The surface this binder covers is mostly loop, bordered by helix and strand, and mixes charged, polar and hydrophobic groups. It belongs to a glutaredoxin-like domain from Salisediminibacterium halotolerans.

Target sequence: MEVHFYTKENCSLCEQAETVLNMLHSEQLITCVHRIDIGESDELIERFQLRIPVVAANDGIVLAEGAVSYGEIAASLSS

Starting binder, an 87-residue minibinder: SAERLRRRARRYAERLGELMEQFAEQAGGDPEIEEGLRALSSLTTSFLENVFEGEPSEEEIAEQFNDFENKAQALIFAVKKRLRANQ

This is the structural model for those sequences.
């Protein structure tokens, strides 16, 4: 499964989420993490600035946001 | 530029204020949510004072903005978590 990871630099919660995603990737529960820096456009900032970090599936369904945990995402992937 | 960062700071604070109003409407008198909202309000007031008062450099504004964003994000998600638990 591939995921989209909406993030920014110097974001403590985003760093925690990235650590969780790296663990899932190393365990092959996800195959690819598409990292999207919201600072790339005003549209991304408008949509995500108060919500980041956001982890979404390819179809746009949000798997987790904010304080992202391993268990939360692993459970979503197992459904 | 410092001017651009100040505009972004004001826009961020406006959007946060709108979110805080939404949280307040859902608080239902929960003291933990009320405390979170007071913390967010105090944090925002201090941030705007630091950015708009005096003559901070562009670098100083950027550092203050990032620190504010990280603290605000933590509080926002704490309030959201409490709201979900109350449902």
């Amino acid at each position: 499964m591939e995921v989209h990871f909406y993030t920014k630099e110097n974001c403590s919660l985003c760093e925690q989420a990235e650590t969780v995603l790296n663990m899932l990737h190393s365990e092959q529960l996800i195959t690819c993490v598409h990292r999207i820096d919201i600072g790339e456009s005003d549209e991304l900032i408008e949509r995500f600035q108060l919500r980041i970090p956001v982890v979404a599936a390819n179809d746009g369904i949000v798997l987790a946001e904010g304080a992202v945990s391993y268990g939360e995402i692993a459970a979503s992937l197992s459904s | 530029s410092a001017e651009r960062l100040r505009r972004r700071a004001r826009r961020y604070a406006e959007r946060l204020g709108e979110l805080m109003e939404q949280f307040a409407e859902q608080a239902g008198g929960d003291p933990e949510i009320e405390e979170g909202l007071r913390a967010l309000s105090s944090l925002t007031t201090s941030f705007l004072e630091n950015v708009f008062e005096g003559e901070p450099s562009e670098e100083e504004i950027a550092e203050q903005f990032n620190d504010f964003e990280n603290k605000a994000q933590a509080l926002i998600f704490a309030v959201k978590k409490r709201l979900r638990a109350n449902q």

The binder's helix 1 lies against target Glu46, Gln49 and Leu50, while its helix 3 reaches target Lys8, Asn10, Ser12 and Glu65. Each variant makes one substitution in the incumbent, the best design so far, and is compared with it. All structures and binding outcomes here come from prediction, not from measurement.

## Variant 1: position 12

What follows from changing tyrosine 12 to phenylalanine in the binder's helix 1?

Prediction: The modelled interaction gets weaker. Both rings rest against target Gln49 and Leu50, so the missing hydroxyl has no obvious local cost. Farther away, binder Asn70 loses its hydrogen bond to the backbone of target Ser12, which may reflect a shift in how the binder sits. The starting design remains the incumbent.

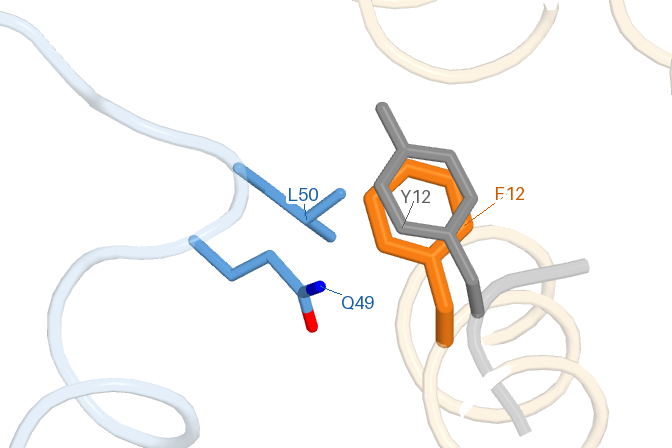
Tyrosine 12 to phenylalanine beside target Gln49 and Leu50, with the old side chain gray, the new one orange and target residues blue. Each close-up shows one of several predicted models, with close polar atoms joined by dashes; the text goes by what most predictions agree on, which may be fewer bonds.

## Variant 2: position 11

How does the binder fare with arginine 11 to leucine, also in helix 1?

Prediction: The substitution is predicted to be neutral. Arg11 forms a salt bridge with target Glu46, whereas leucine finds no lasting partner. The bridge seems to add little, perhaps because binder Arg15 also engages Glu46. With nothing gained, Arg11 stays.

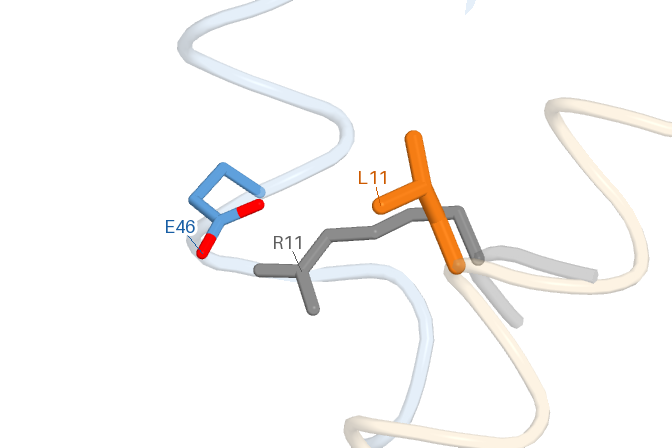
Arginine 11 to leucine, shown with target Glu46.

## Variant 3: position 70

In the binder's helix 3, what is the effect of asparagine 70 to serine?

Prediction: The calculation disfavors it. Asn70 hydrogen-bonds to the backbone of target Asn10 and Ser12, but serine only grazes Ser12 and is probably too short to span this loop. Binder Asn66 also loses its hydrogen bonds to target Lys8 and the Asn10 backbone. Asn70 is kept.

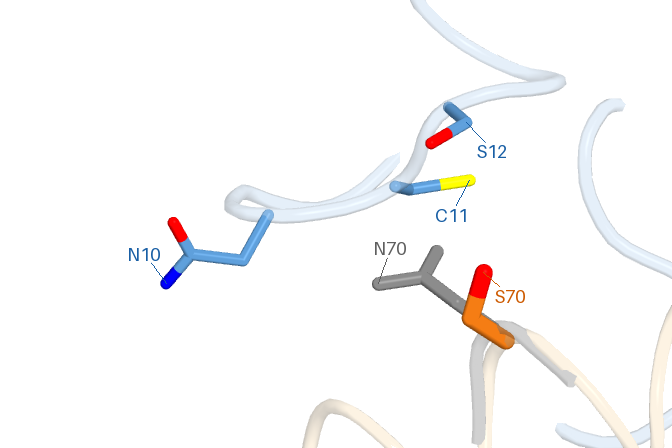
Asparagine 70 to serine, with target Asn10, Cys11 and Ser12.

## Variant 4: position 12

What does tyrosine 12 to tryptophan do to the binder?

Prediction: It is predicted to be severely damaging. Tyrosine lies against target Gln49 and Leu50, but with tryptophan the model cannot place the binder reliably. The larger ring may not fit, though there are no dependable contacts to test that idea. The incumbent stands.

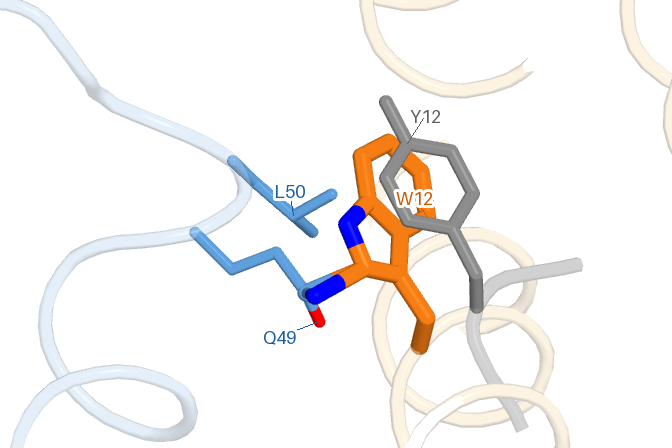
Tyrosine 12 to tryptophan, drawn with target Gln49 and Leu50.

## Variant 5: position 15

What comes of arginine 15 to asparagine in the binder's helix 1?

Prediction: The change is predicted to be tolerated, with no real gain or loss. Arg15 lies along target Glu46 and hydrogen-bonds to its backbone, while the shorter asparagine merely brushes Glu46, Gln49 and Leu50. Either arginine near Glu46 thus appears dispensable when the other is present. Arg15 is retained.

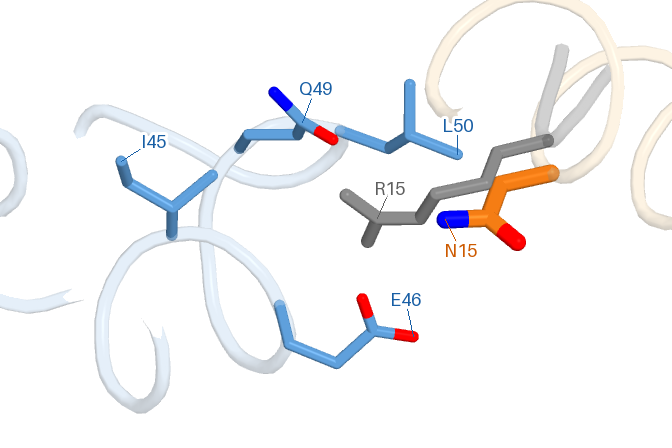
Arginine 15 to asparagine, near target Ile45, Glu46, Gln49 and Leu50.

## Variant 6: position 73

How does glutamine 73 to leucine, in the binder's helix 3, affect the complex?

Prediction: The modelled interaction gets much stronger. Gln73 makes only glancing contact with target Cys11, Leu13, Gln49 and Ile52, whereas leucine settles against Leu50 and Ile52. The likely reason is that a hydrocarbon side chain now covers a hydrophobic patch where a polar amide had no hydrogen-bond partner on the target.

Binder Phe77 also gains contact with target Glu65, while binder Asn66 loses its hydrogen bond to target Lys8. This variant becomes the incumbent, and Leu73 is carried forward.

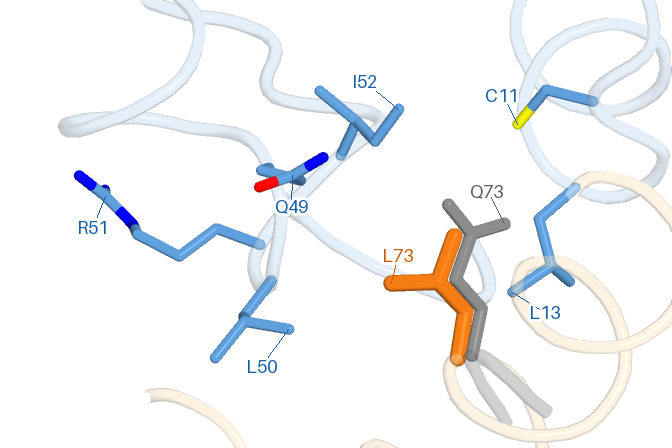
Glutamine 73 to leucine among target Cys11, Leu13, Gln49, Leu50, Arg51 and Ile52.

## Variant 7: position 16

What is the result of leucine 16 to methionine in the binder's helix 1?

Prediction: It is predicted to be deleterious. Both side chains only skim target Leu50, so local contact does not explain the result. Elsewhere, binder Arg15 and Asn66 lose their hydrogen bonds to the backbone of target Glu46 and Asn10, respectively. Leucine may help hold the binder's helices in position, and it stays.

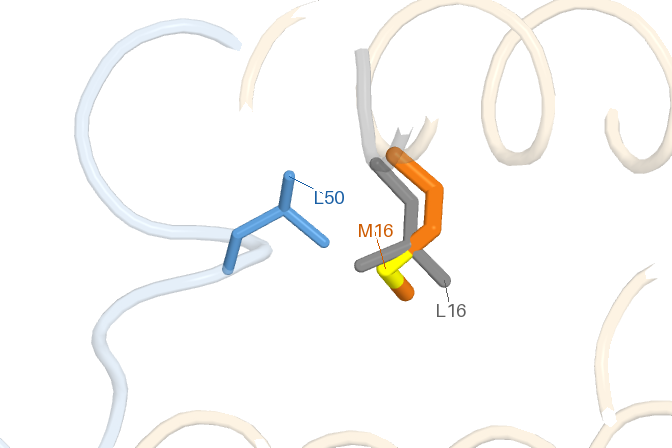
Leucine 16 to methionine, next to target Leu50.

## Variant 8: position 76

What happens with isoleucine 76 to valine in the binder's helix 3?

Prediction: This variant is disfavored by the calculation. Ile76 sits against target Leu50, and valine, one carbon smaller, hardly reaches it. The hydrophobic contact probably depends on a close fit. The incumbent keeps Ile76.

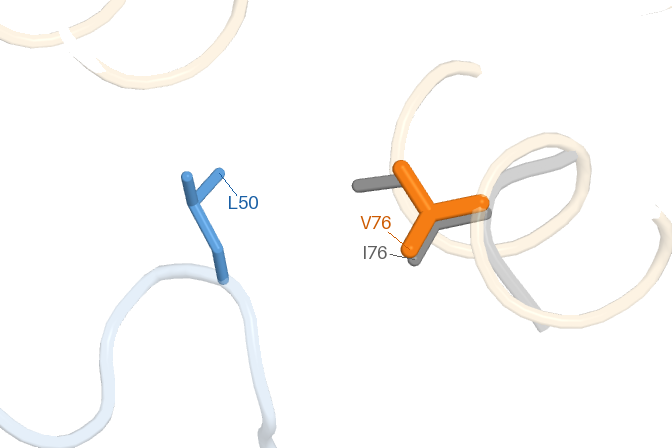
Isoleucine 76 to valine, facing target Leu50.

## Variant 9: position 70

How does the binder respond to asparagine 70 to glutamate?

Prediction: The modelled interaction weakens. Glutamate keeps the hydrogen bond to the backbone of target Ser12 but loses the one to Asn10. An amide can both donate and accept hydrogen bonds, while a carboxylate only accepts. Taken with serine, this suggests the loop suits asparagine's particular length and chemistry.

Binder Asn66 trades its bond to the target Asn10 backbone for one to Lys8, and binder Phe77 loses contact with target Glu65. Asn70 remains.

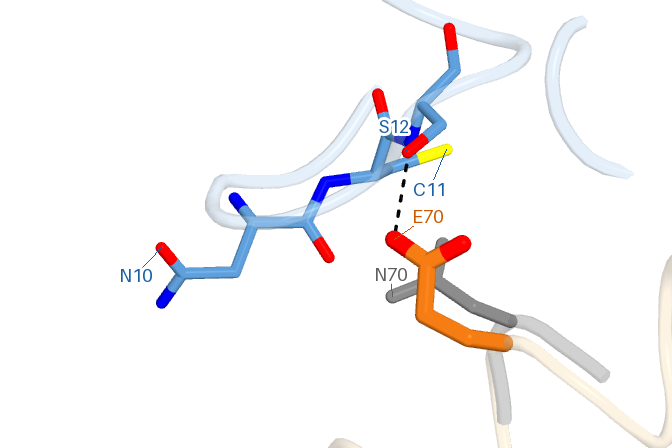
Asparagine 70 to glutamate, alongside target Asn10, Cys11 and Ser12.

## Variant 10: position 12

What does the calculation make of tyrosine 12 to valine in the binder?

Prediction: It is strongly disfavored. Valine still meets target Gln49 and Leu50, but a small branched side chain presumably covers them less well than a ring. Binder Asn70 loses its bond to the target Ser12 backbone, and binder Asn66 no longer rests on target Asn10.

A salt bridge appears between binder Arg4 and target Asp42, and Asn66 regains its bond to target Lys8, but these do not compensate. Tyr12 is kept.

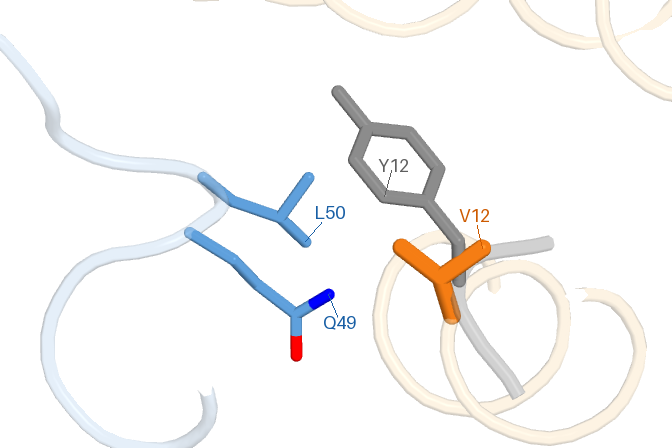
Tyrosine 12 to valine, against target Gln49 and Leu50.

## Variant 11: position 76

What is the consequence of isoleucine 76 to phenylalanine in the binder?

Prediction: The modelled interaction gets much weaker. Despite its size, phenylalanine scarcely contacts target Leu50, where isoleucine sits closely. Its neighbor Phe77 comes away from target Ile52 and Glu65, and binder Asn66 loses packing against target Asn10 while regaining its bond to Lys8. The ring may disturb the seating of helix 3. The incumbent is unchanged.

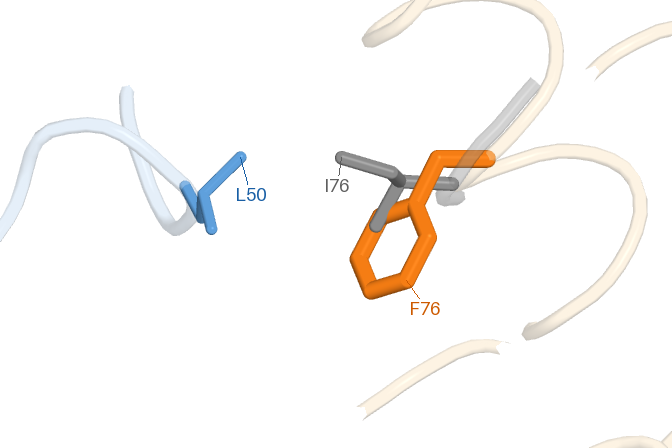
Isoleucine 76 to phenylalanine, beside target Leu50.

## Variant 12: position 77

Where does phenylalanine 77 to histidine, in helix 3, leave the binder?

Prediction: The substitution is predicted to be beneficial. Phe77 lies against target Leu13, Arg51, Ile52, Glu65 and Gly66. Histidine keeps the packing with Arg51, Glu65 and Gly66 and adds hydrogen bonds to the backbone of Arg51 and Ile52. Its ring nitrogens can satisfy polar groups that phenylalanine only covers, which plausibly outweighs the lost hydrophobic contact.

The gain comes even though binder Asn66 loses both its hydrogen bond and its packing with target Asn10. The new incumbent carries Leu73 and His77.

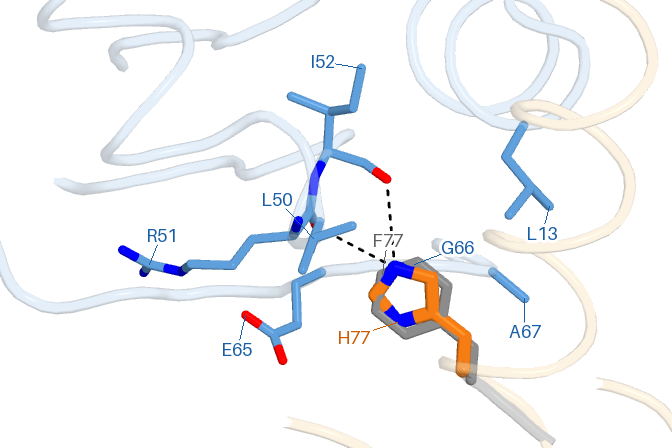
Phenylalanine 77 to histidine, surrounded by target residues including Leu13, Arg51, Ile52, Glu65 and Gly66.

## Variant 13: position 77

What follows from histidine 77 to glutamine in the binder?

Prediction: It is predicted to be damaging. Glutamine rests only on target Gly66, giving up the backbone bonds to Arg51 and Ile52 and the packing with Arg51 and Glu65. Binder Asn66 recovers its bond to the target Asn10 backbone, but that is not enough. Polarity alone seems insufficient here, and a rigid ring probably helps aim the hydrogen bonds. His77 stays.

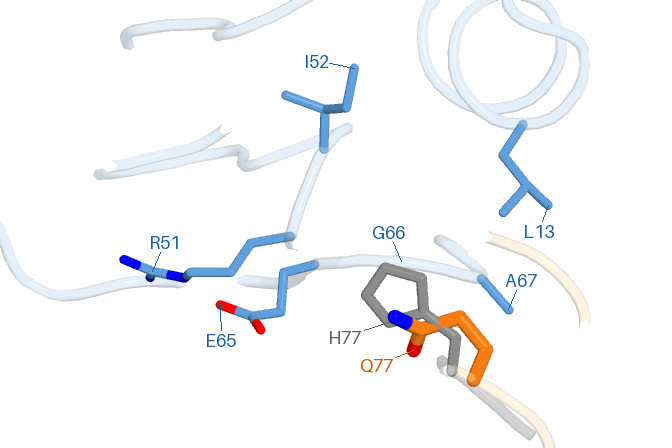
Histidine 77 to glutamine, with target residues including Arg51, Ile52, Glu65 and Gly66.

## Variant 14: position 12

How does the binder fare with tyrosine 12 to glutamine?

Prediction: The calculation heavily disfavors it. Glutamine keeps contact with target Gln49 and adds a hydrogen bond to it, but no longer covers Leu50. Binder Arg11 also loses its salt bridge to target Glu46, and binder Arg15 its bond to that residue's backbone. The new hydrogen bond appears a poor exchange for the ring's packing. Tyr12 remains.

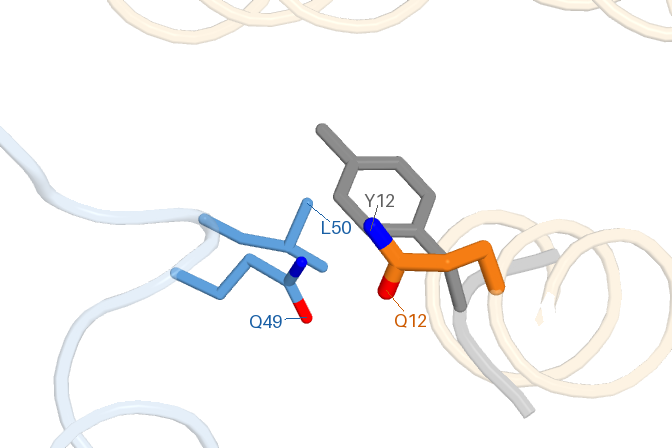
Tyrosine 12 to glutamine, near target Gln49 and Leu50.

## Variant 15: position 12

What is the effect of tyrosine 12 to leucine in the binder?

Prediction: It is predicted to be deleterious. Leucine meets target Gln49 and Leu50 just as tyrosine does, so the contacts do not account for the loss. Across the variants at this position, medium-to-large hydrophobic replacements cost less than a small, polar or very bulky one, suggesting that tyrosine's size and shape matter. The incumbent holds.

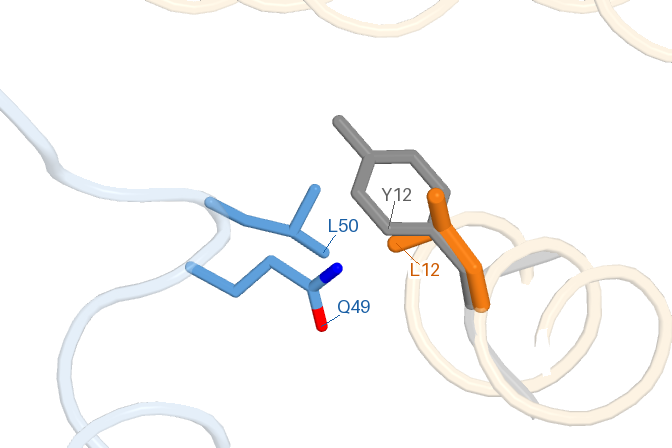
Tyrosine 12 to leucine, shown against target Gln49 and Leu50.

## Variant 16: position 76

What comes of isoleucine 76 to methionine in the binder?

Prediction: The modelled interaction gets weaker. Methionine preserves the packing against target Leu50, so no lost contact explains this. Since smaller, larger and more flexible replacements all fall short, isoleucine's compact branched shape may simply fit best. Ile76 is retained.

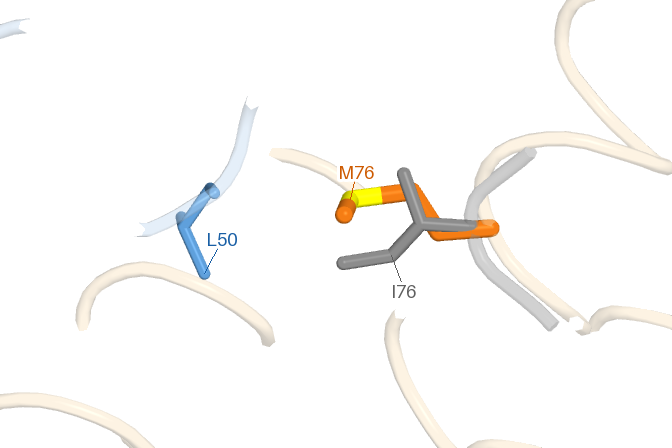
Isoleucine 76 to methionine, next to target Leu50.

## What this target wants

The best design overall combines glutamine 73 to leucine with phenylalanine 77 to histidine. It is strongly favored over the start by the calculation, and its interface is modelled with confidence.

Final sequence: SAERLRRRARRYAERLGELMEQFAEQAGGDPEIEEGLRALSSLTTSFLENVFEGEPSEEEIAEQFNDFENKALALIHAVKKRLRANQ

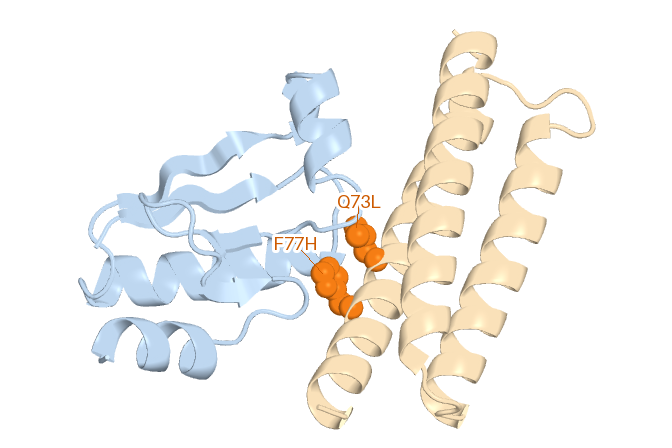
The whole final complex, with the target pale blue, the binder pale orange and the side chains that differ from the start as orange spheres.

The predictions favor a closely fitted hydrophobic cover over target Leu50, supplied by binder Tyr12, Leu19, Leu73 and Ile76. Position 73 gains most from a nonpolar side chain that also reaches target Ile52. Position 12 prefers tyrosine and position 76 isoleucine over every alternative tried.

Around that patch, the predictions favor polar side chains matched to the target's loop backbone: binder Asn70 for target Asn10 and Ser12, and binder His77 for target Arg51 and Ile52. Salt bridges complete the interface, joining binder Glu69 to target Lys8, binder Lys80 to target Glu65, and binder Arg11 and Arg15 to target Glu46. Each arginine is individually replaceable in the starting design, while the other bridges are untested.

The calculations argue most strongly against tryptophan, valine or glutamine at binder position 12 and phenylalanine at 76. They also disfavor serine or glutamate at 70, methionine at 16, and glutamine in place of the histidine ring at 77.